Scientist: The surface this nanobody covers is a short helix and the loops and strands around it, on a bacterial FeS cluster biogenesis domain-containing protein.

The target sequence is MFGLTTDEVKVTAAAREHLKRVVGGHAGLRLMILKGKGCGGNEYDLRGVTNDTIDPTDDRLEVEEGLTIFIPKTDVLMLFGTTIDYVEDSVGNRRIEIINPNEKGKCGCGLSVSF

The starting nanobody is QVQLVESGGGSVQAGGSLRLSCAASGYTYRVVPMAWFRQAPGKGDERVAVINIGNGNTNYADSVKGRFTISQDNAKNTVYLQMNSLKPEDTALYYCASASTDPDGDYELNWGQGTQVTVSS

Backbone model:
Amino acid sequence: MFGLTTDEVKVTAAAREHLKRVVGGHAGLRLMILKGKGCGGNEYDLRGVTNDTIDPTDDRLEVEEGLTIFIPKTDVLMLFGTTIDYVEDSVGNRRIEIINPNEKGKCGCGLSVSF
Amino acid sequence: QVQLVESGGGSVQAGGSLRLSCAASGYTYRVVPMAWFRQAPGKGDERVAVINIGNGNTNYADSVKGRFTISQDNAKNTVYLQMNSLKPEDTALYYCASASTDPDGDYELNWGQGTQVTVSS
């Protein structure tokens, strides 16, 4: 099991506050890159995991008490330097934003990315 | 085909130094993060150091901070791991990894075969 540090994947204060609520009763959240999605070919996914569903080969980022982020071994290098933020869009809706320096760009739909 | 070739491993006394190299070739599109990992007998893999080739940002495992330095030579497509103040606990197979992209926007992980480092007390 690889240990991550908050220097490898950053989680802003706003995101920490929000994600602790999203975790709820789960063991943590799993950040993945889903392939075969949208015009960019890839999408980020962040979902809850329980002790029964944790993949023991995932990297683990212990952001703070009550918030652990799991990252698949296959995605960890592509996510290096990523910041997870919680932002307000142009119509006032709030969402998690994945700011990843390794992206080439985002598709026009805004949901998919290319590398 | 992306290929990663490690070199520079060997045996050294505790307190000594070694410099590992990971030469990369065959990239089809653009340069992405590279990392050094190690596998000690009976233990899982540990990510030792990471460098983002594009912006130069680095990170290290706590076990090696202050002793190991990852660096790059853009002209040679090579990443180095300078290992100082070596300890017997650093004995492991050291291998490099890279994420590479293609023009379709996909990515793949690439792994080297590894180079053995043995630190005797």

What lies on that surface?

Colleague: The target offers hydrophobic Leu77, Met78, Phe80 and Phe115, with charged residues such as Glu8, Lys73 and Lys104 nearby. Numbering runs sequentially along each chain, without an antibody scheme. All structures and binding effects here are inferred by computation, not observed. Each variant is compared with the parent sequence, the best design up to that point.

Scientist: What does p.Pro33Val do in CDR1?

Colleague: Predicted binding is improved, and this becomes the parent sequence. Proline rests against the target's Leu77, while valine reaches both Leu77 and Phe80. Its branched side chain probably fits this hydrophobic patch more fully. Elsewhere, the binder's Asn59 gains a hydrogen bond to target Glu8, and its Asp45 leaves target Phe2.

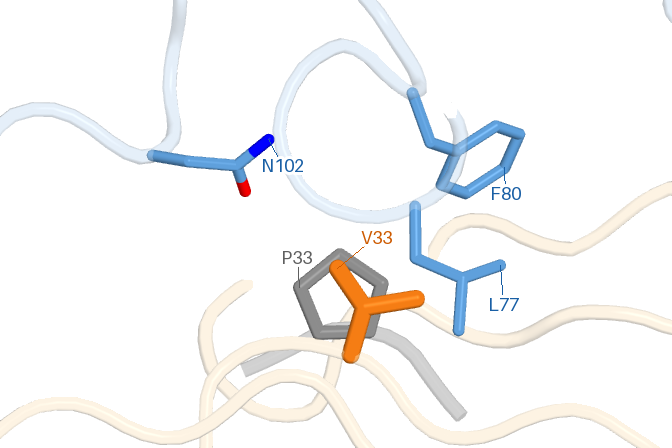
The p.Pro33Val site with target Leu77, Phe80 and Asn102, showing the old side chain in gray, the new in orange and target residues in blue. Here and below, any dashes link polar atoms that lie close in one sampled model; the description keeps to bonds found in a majority of the models.

Scientist: And p.Arg30Lys + p.Asn55Ser?

Colleague: That pair reduces predicted binding and is dropped. Arg30 in CDR1 hydrogen-bonds to the target's Asn102 backbone, whereas lysine finds no lasting partner, so charge alone may not replace arginine's reach and shape. Ser55 in CDR2 loses asparagine's faint contact with target Pro101, and the binder's Tyr29 leaves target Lys104.

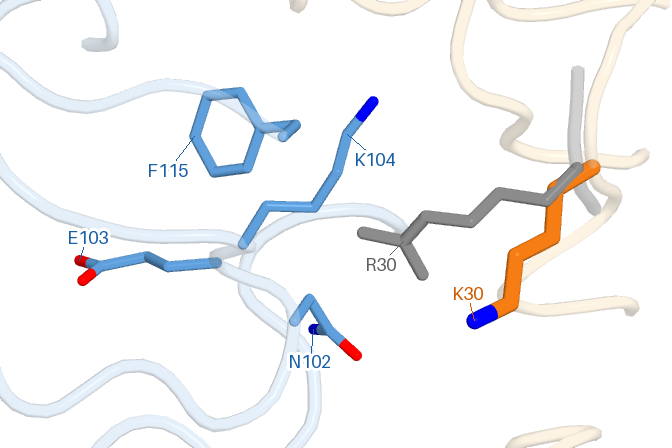
The p.Arg30Lys site with target Asn102, Glu103, Lys104 and Phe115.

Scientist: What about p.Val32Leu + p.Asn57Arg + p.Thr101Gly + p.Asp106Pro?

Colleague: Predicted binding is improved, and all four enter the parent sequence. Leu32 in CDR1 keeps valine's contacts with target Met78 and Asn102 and adds Phe115. In CDR2, Asn57 only grazes target Phe80, but arginine lies against it and hydrogen-bonds to the Asp7 backbone, despite the nearby positive Lys10. In CDR3, Gly101 gives up most of threonine's contact with target Phe115, while Pro106 trades a faint touch on Asn42 for packing against Lys35.

Broader packing may outweigh the losses, which include the backbone hydrogen bonds from binder Arg30 to target Asn102 and from binder Gly105 to target Phe115. No single mutation can take the credit.

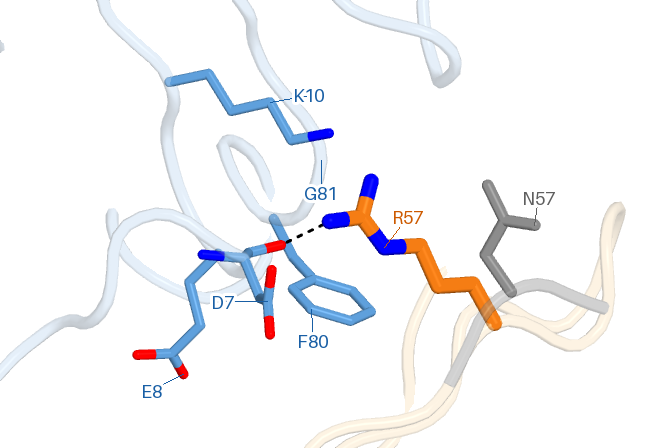
The p.Asn57Arg site with target Asp7, Glu8, Lys10, Phe80 and Gly81.

Scientist: How does p.Ala35Leu + p.Asn55Phe + p.Arg57Asn + p.Pro106Ser fare?

Colleague: Predicted binding is greatly reduced, with no reliable placement of the nanobody, so the parent sequence stays. The variant removes Arg57 and Pro106, which contact target Phe80 and Lys35, and enlarges the peripheral residue 55. Ala35 already meets target Leu77, so leucine might crowd it, but the cause is unresolved.

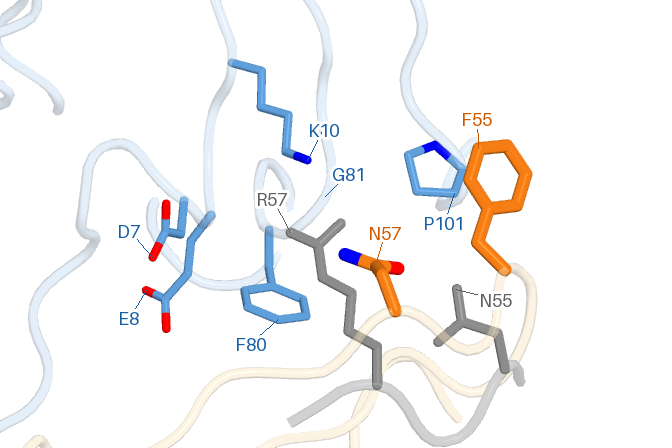
The p.Arg57Asn and p.Asn55Phe sites with target Asp7, Glu8, Lys10, Phe80, Gly81 and Pro101.

Scientist: What happens with p.Leu109Glu in CDR3?

Colleague: It reduces predicted binding and is not kept. Both side chains lie against the target's Thr74, but the binder's Ala35 loses contact with target Leu77. Glutamate gains no salt bridge, so it probably pays for bringing a charge beside a hydrophobic patch.

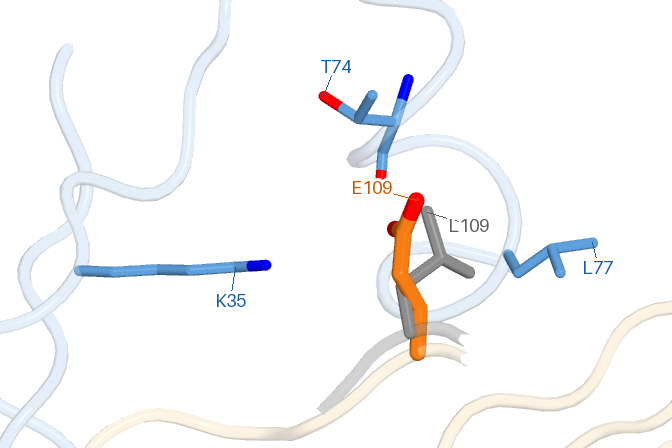
The p.Leu109Glu site with target Lys35, Thr74 and Leu77.

Scientist: And p.Val50Leu + p.Asp102Val?

Colleague: Here predicted binding is reduced, leaving the parent sequence in place. Leu50 in CDR2 meets target Phe80 just as valine does. In CDR3, Asp102 shares a backbone hydrogen bond with target Phe115, which Val102 merely brushes. Binder Leu32, Arg47 and Ala99 also lose contact with target Asn102, Val76 and Met78, respectively, suggesting a looser fit overall.

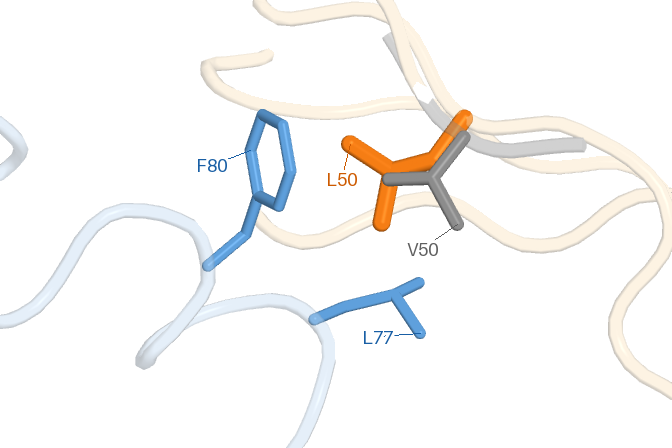
The p.Val50Leu site with target Leu77 and Phe80.

Scientist: What comes of p.Gly105Met?

Colleague: Predicted binding is reduced, so glycine stays. Its backbone hydrogen-bonds to the target's Asn42, whereas methionine only skims Gly40, Gly41 and Asn42. This part of CDR3 probably needs glycine's small size or flexibility to bring its backbone close.

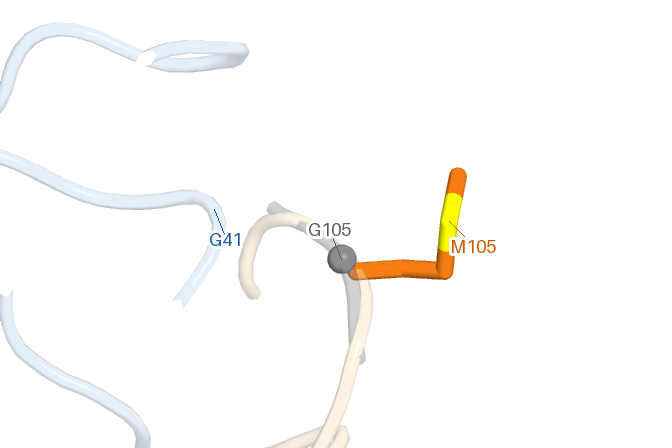
The p.Gly105Met site with target Gly41.

Scientist: How about p.Arg30Val + p.Leu32Phe, both in CDR1?

Colleague: The pair greatly reduces predicted binding and is discarded, with no dependable model of the complex. Valine removes a positive charge near target Lys104, which might seem helpful, but it cannot offer side-chain hydrogen bonds. Phenylalanine may be too bulky where leucine fits among target Met78, Asn102 and Phe115. Either could be responsible.

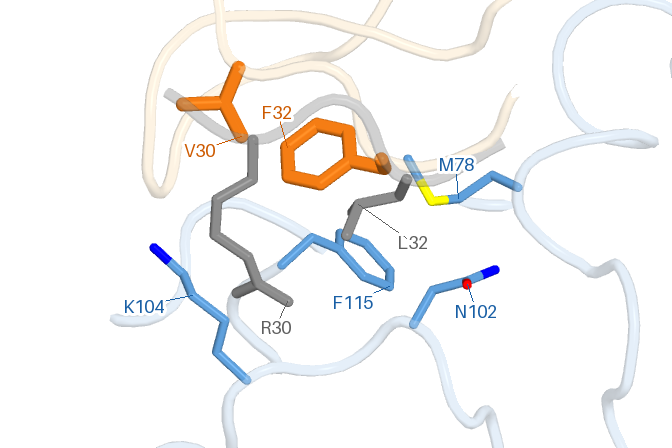
The p.Leu32Phe and p.Arg30Val sites with target Met78, Asn102, Lys104 and Phe115.

Scientist: And p.Arg30Ser + p.Ala97Phe + p.Gly101Trp + p.Pro103His?

Colleague: Predicted binding is greatly reduced, and none is kept. In the parent sequence, CDR3 residues 97, 101 and 103 lightly touch target Leu77, Phe115 and Ser114, respectively. Bulky rings there could distort the loop, and Arg30 is lost from beside target Lys104 too. With no trustworthy bound arrangement, that remains conjecture.

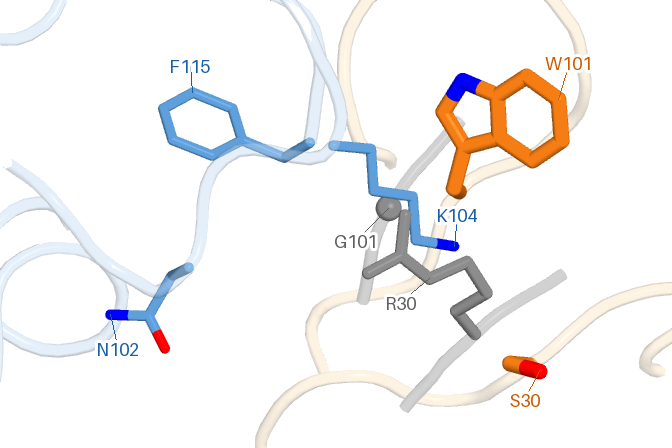
The p.Gly101Trp and p.Arg30Ser sites with target Asn102, Lys104 and Phe115.

Scientist: What does p.Ala99Glu + p.Ser100Phe do in CDR3?

Colleague: It greatly reduces predicted binding and leaves the nanobody's position uncertain, so the parent sequence stands. Ala99 sits against the target's Met78, and Ser100 grazes it. Glutamate would push a charge toward that hydrophobic surface, and phenylalanine may not find room.

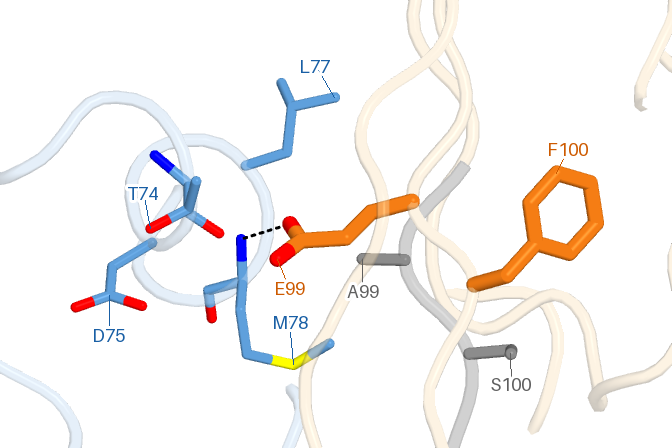
The p.Ala99Glu and p.Ser100Phe sites with target Thr74, Asp75, Leu77 and Met78.

Scientist: What about p.Asn52Ala + p.Asp102Met?

Colleague: Predicted binding is improved, and both join the parent sequence. Ala52 in CDR2 keeps the contact with target Phe80 but gives up asparagine's hydrogen bond to target Asn102. Met102 loses the backbone bond to target Phe115, as valine does, so the local contacts don't explain the gain. It may come from CDR1, where Tyr29 now hydrogen-bonds to target Lys104, while Arg30 lies along Lys104 and regains its bond to the target's Asn102 backbone.

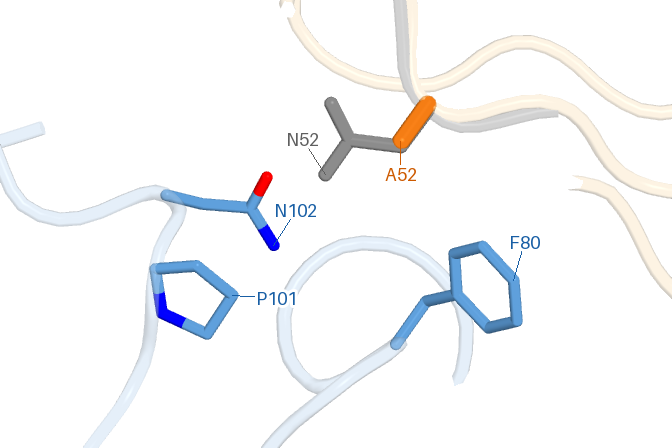
The p.Asn52Ala site with target Phe80, Pro101 and Asn102.

Scientist: How does p.Val50Pro + p.Ala99Glu + p.Gly105Trp + p.Tyr107Arg turn out?

Colleague: Predicted binding is greatly reduced, no convincing complex emerges, and the variant is set aside. Tyr107 in CDR3 nestles among target Ile33, Lys35, Met78 and Phe115 and hydrogen-bonds to Asn42, Thr74 and Asp75, a role arginine is unlikely to fill. Glu99 again brings charge toward target Met78, Trp105 replaces a close-fitting glycine, and proline may distort the strand where Val50 meets target Leu4 and Phe80.

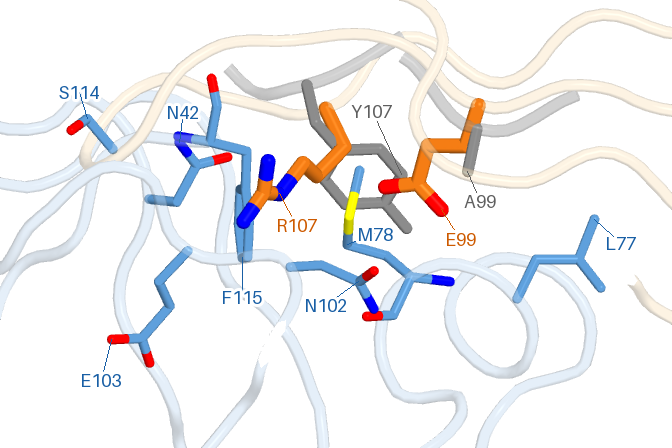
The p.Tyr107Arg and p.Ala99Glu sites, with the variant laid onto the parent sequence's pose, beside target Asn42, Leu77, Met78, Asn102, Glu103, Ser114 and Phe115.

Scientist: And p.Asn59Phe + p.Ser100Tyr + p.Tyr107Thr + p.Leu109Phe?

Colleague: These greatly reduce predicted binding and are not carried forward. Phe59 adds target Glu8 to its Phe80 contact, Phe109 shifts from target Thr74 to Leu77, and Tyr100 finds no stable partner. Thr107 retains only target Met78 from tyrosine's network, and binder Tyr29 and Arg30 lose their hydrogen bonds. Those losses probably outweigh the gains, even a salt bridge from binder Arg57 to target Asp7.

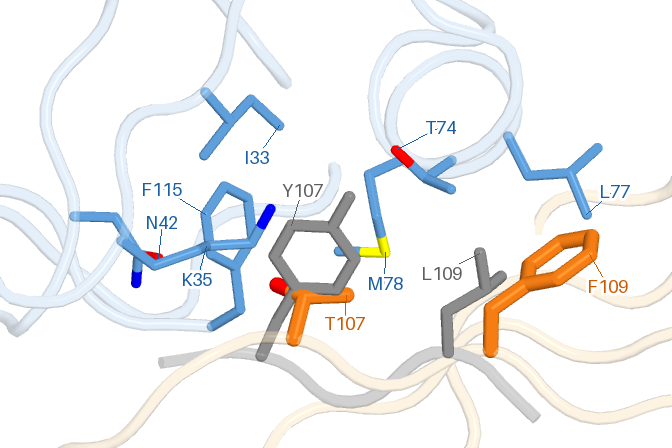
The p.Tyr107Thr and p.Leu109Phe sites with target Ile33, Lys35, Asn42, Thr74, Leu77, Met78 and Phe115.

Scientist: What happens with p.Ala97Ile + p.Met102Gly?

Colleague: Predicted binding is reduced, so the parent sequence holds. Ile97 makes firmer contact with target Leu77 than alanine, and Gly102 just brushes target Lys104 and Phe115. However, binder Tyr29 loses its bond to target Lys104, and Arg30 loses its Asn102 bond and Phe115 packing. Methionine may support CDR1 indirectly, though the pair doesn't isolate that.

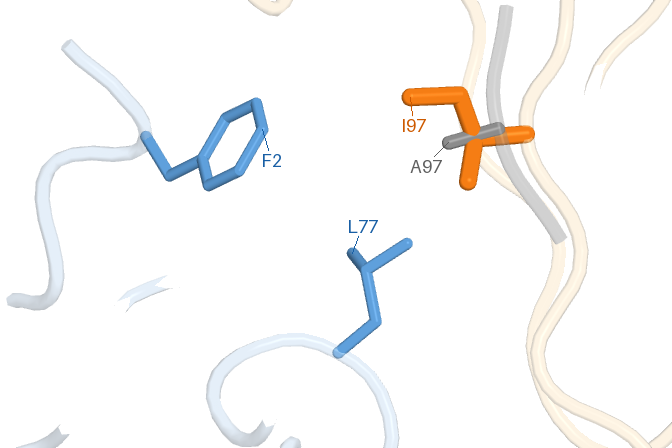
The p.Ala97Ile site with target Phe2 and Leu77.

Scientist: How about p.Arg30Ile + p.Thr58Ser + p.Met102Asp + p.Pro106Asp?

Colleague: With these, predicted binding is greatly reduced, and none is adopted. Arg30 bonds to the backbones of target Asn102 and Phe115 and rests against Lys104 and Phe115, while isoleucine holds none of them. Asp106 loses proline's packing against target Lys35, and residues 58 and 102 remain marginal. Binder Gly105 and Tyr107 gain backbone bonds to target Phe115 and Lys35, apparently too little to compensate.

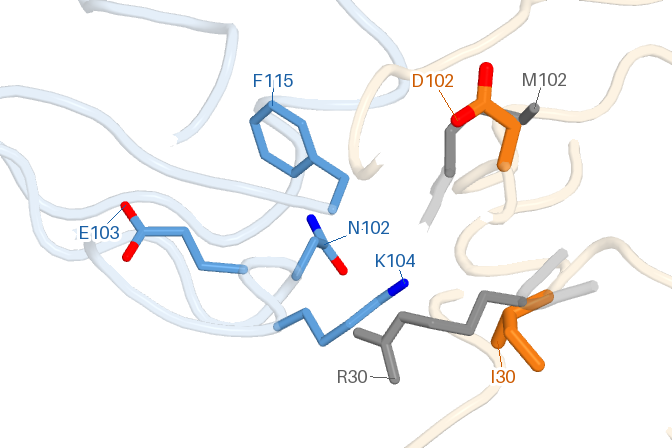
The p.Arg30Ile and p.Met102Asp sites with target Asn102, Glu103, Lys104 and Phe115.

Scientist: And p.Ile51Phe + p.Ala52Tyr in CDR2?

Colleague: Predicted binding is greatly reduced, and the pair is dropped. Phe51 loses isoleucine's slight contact with target Phe80. Tyr52 leaves Phe80 for target Leu77, Met78 and Asn102, hydrogen-bonding to Asn102 and the Leu77 backbone. But the nanobody shifts, and its Tyr29 and Arg30 lose their bonds to target Lys104 and Asn102. The larger rings seem to displace the wider interface.

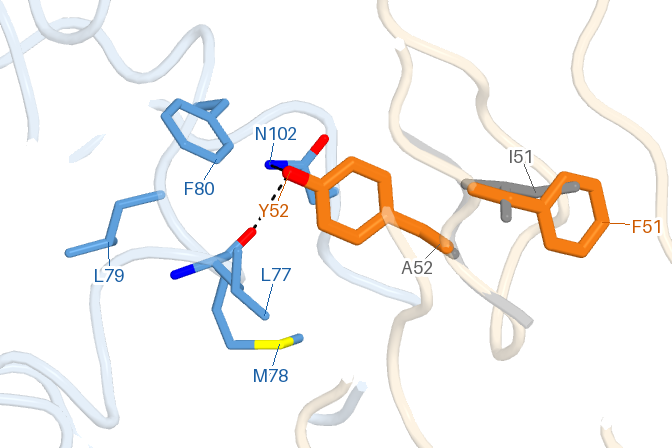
The p.Ala52Tyr and p.Ile51Phe sites, with the old binder laid onto the new pose, beside target Leu77, Met78, Leu79, Phe80 and Asn102.

Scientist: Which design comes out best overall?

Colleague: The one carrying p.Val32Leu + p.Pro33Val + p.Asn52Ala + p.Asn57Arg + p.Thr101Gly + p.Asp102Met + p.Asp106Pro. Its predicted binding is greatly improved over the start, and its interface is modelled with confidence.

Its sequence is QVQLVESGGGSVQAGGSLRLSCAASGYTYRVLVMAWFRQAPGKGDERVAVIAIGNGRTNYADSVKGRFTISQDNAKNTVYLQMNSLKPEDTALYYCASASGMPDGPYELNWGQGTQVTVSS

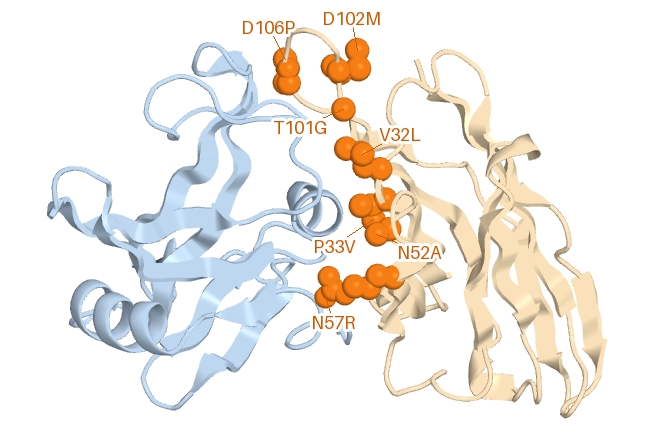
The whole final complex, with the target pale blue, the binder pale orange and side chains that differ from the start as orange spheres.

Scientist: So what does this target want from a binder?

Colleague: The predictions favor small to medium hydrophobic side chains over the target's Leu77, Met78, Phe80 and Phe115, supplied by binder Leu32, Val33, Ala35, Val50, Ala52 and Ala99. In CDR3, they favor Gly105 for a close backbone approach, Pro106 against target Lys35, Tyr107 for both packing and hydrogen bonding, and uncharged Leu109 by target Thr74.

At the rim, binder Tyr29 bonds to target Lys104, and the long Arg30 and Arg57 reach the target's backbone. Framework Asp45 pairs with target Lys73, and Arg47 with target Glu8 and Asp59, though neither is varied here.

The clearest single-position evidence is for Val33, Gly105 and Leu109, as the other mutations come in combinations. The predictions disfavor new charge beside the hydrophobic patch, bulky rings in place of small residues, and variants that give up Arg30 or Tyr107.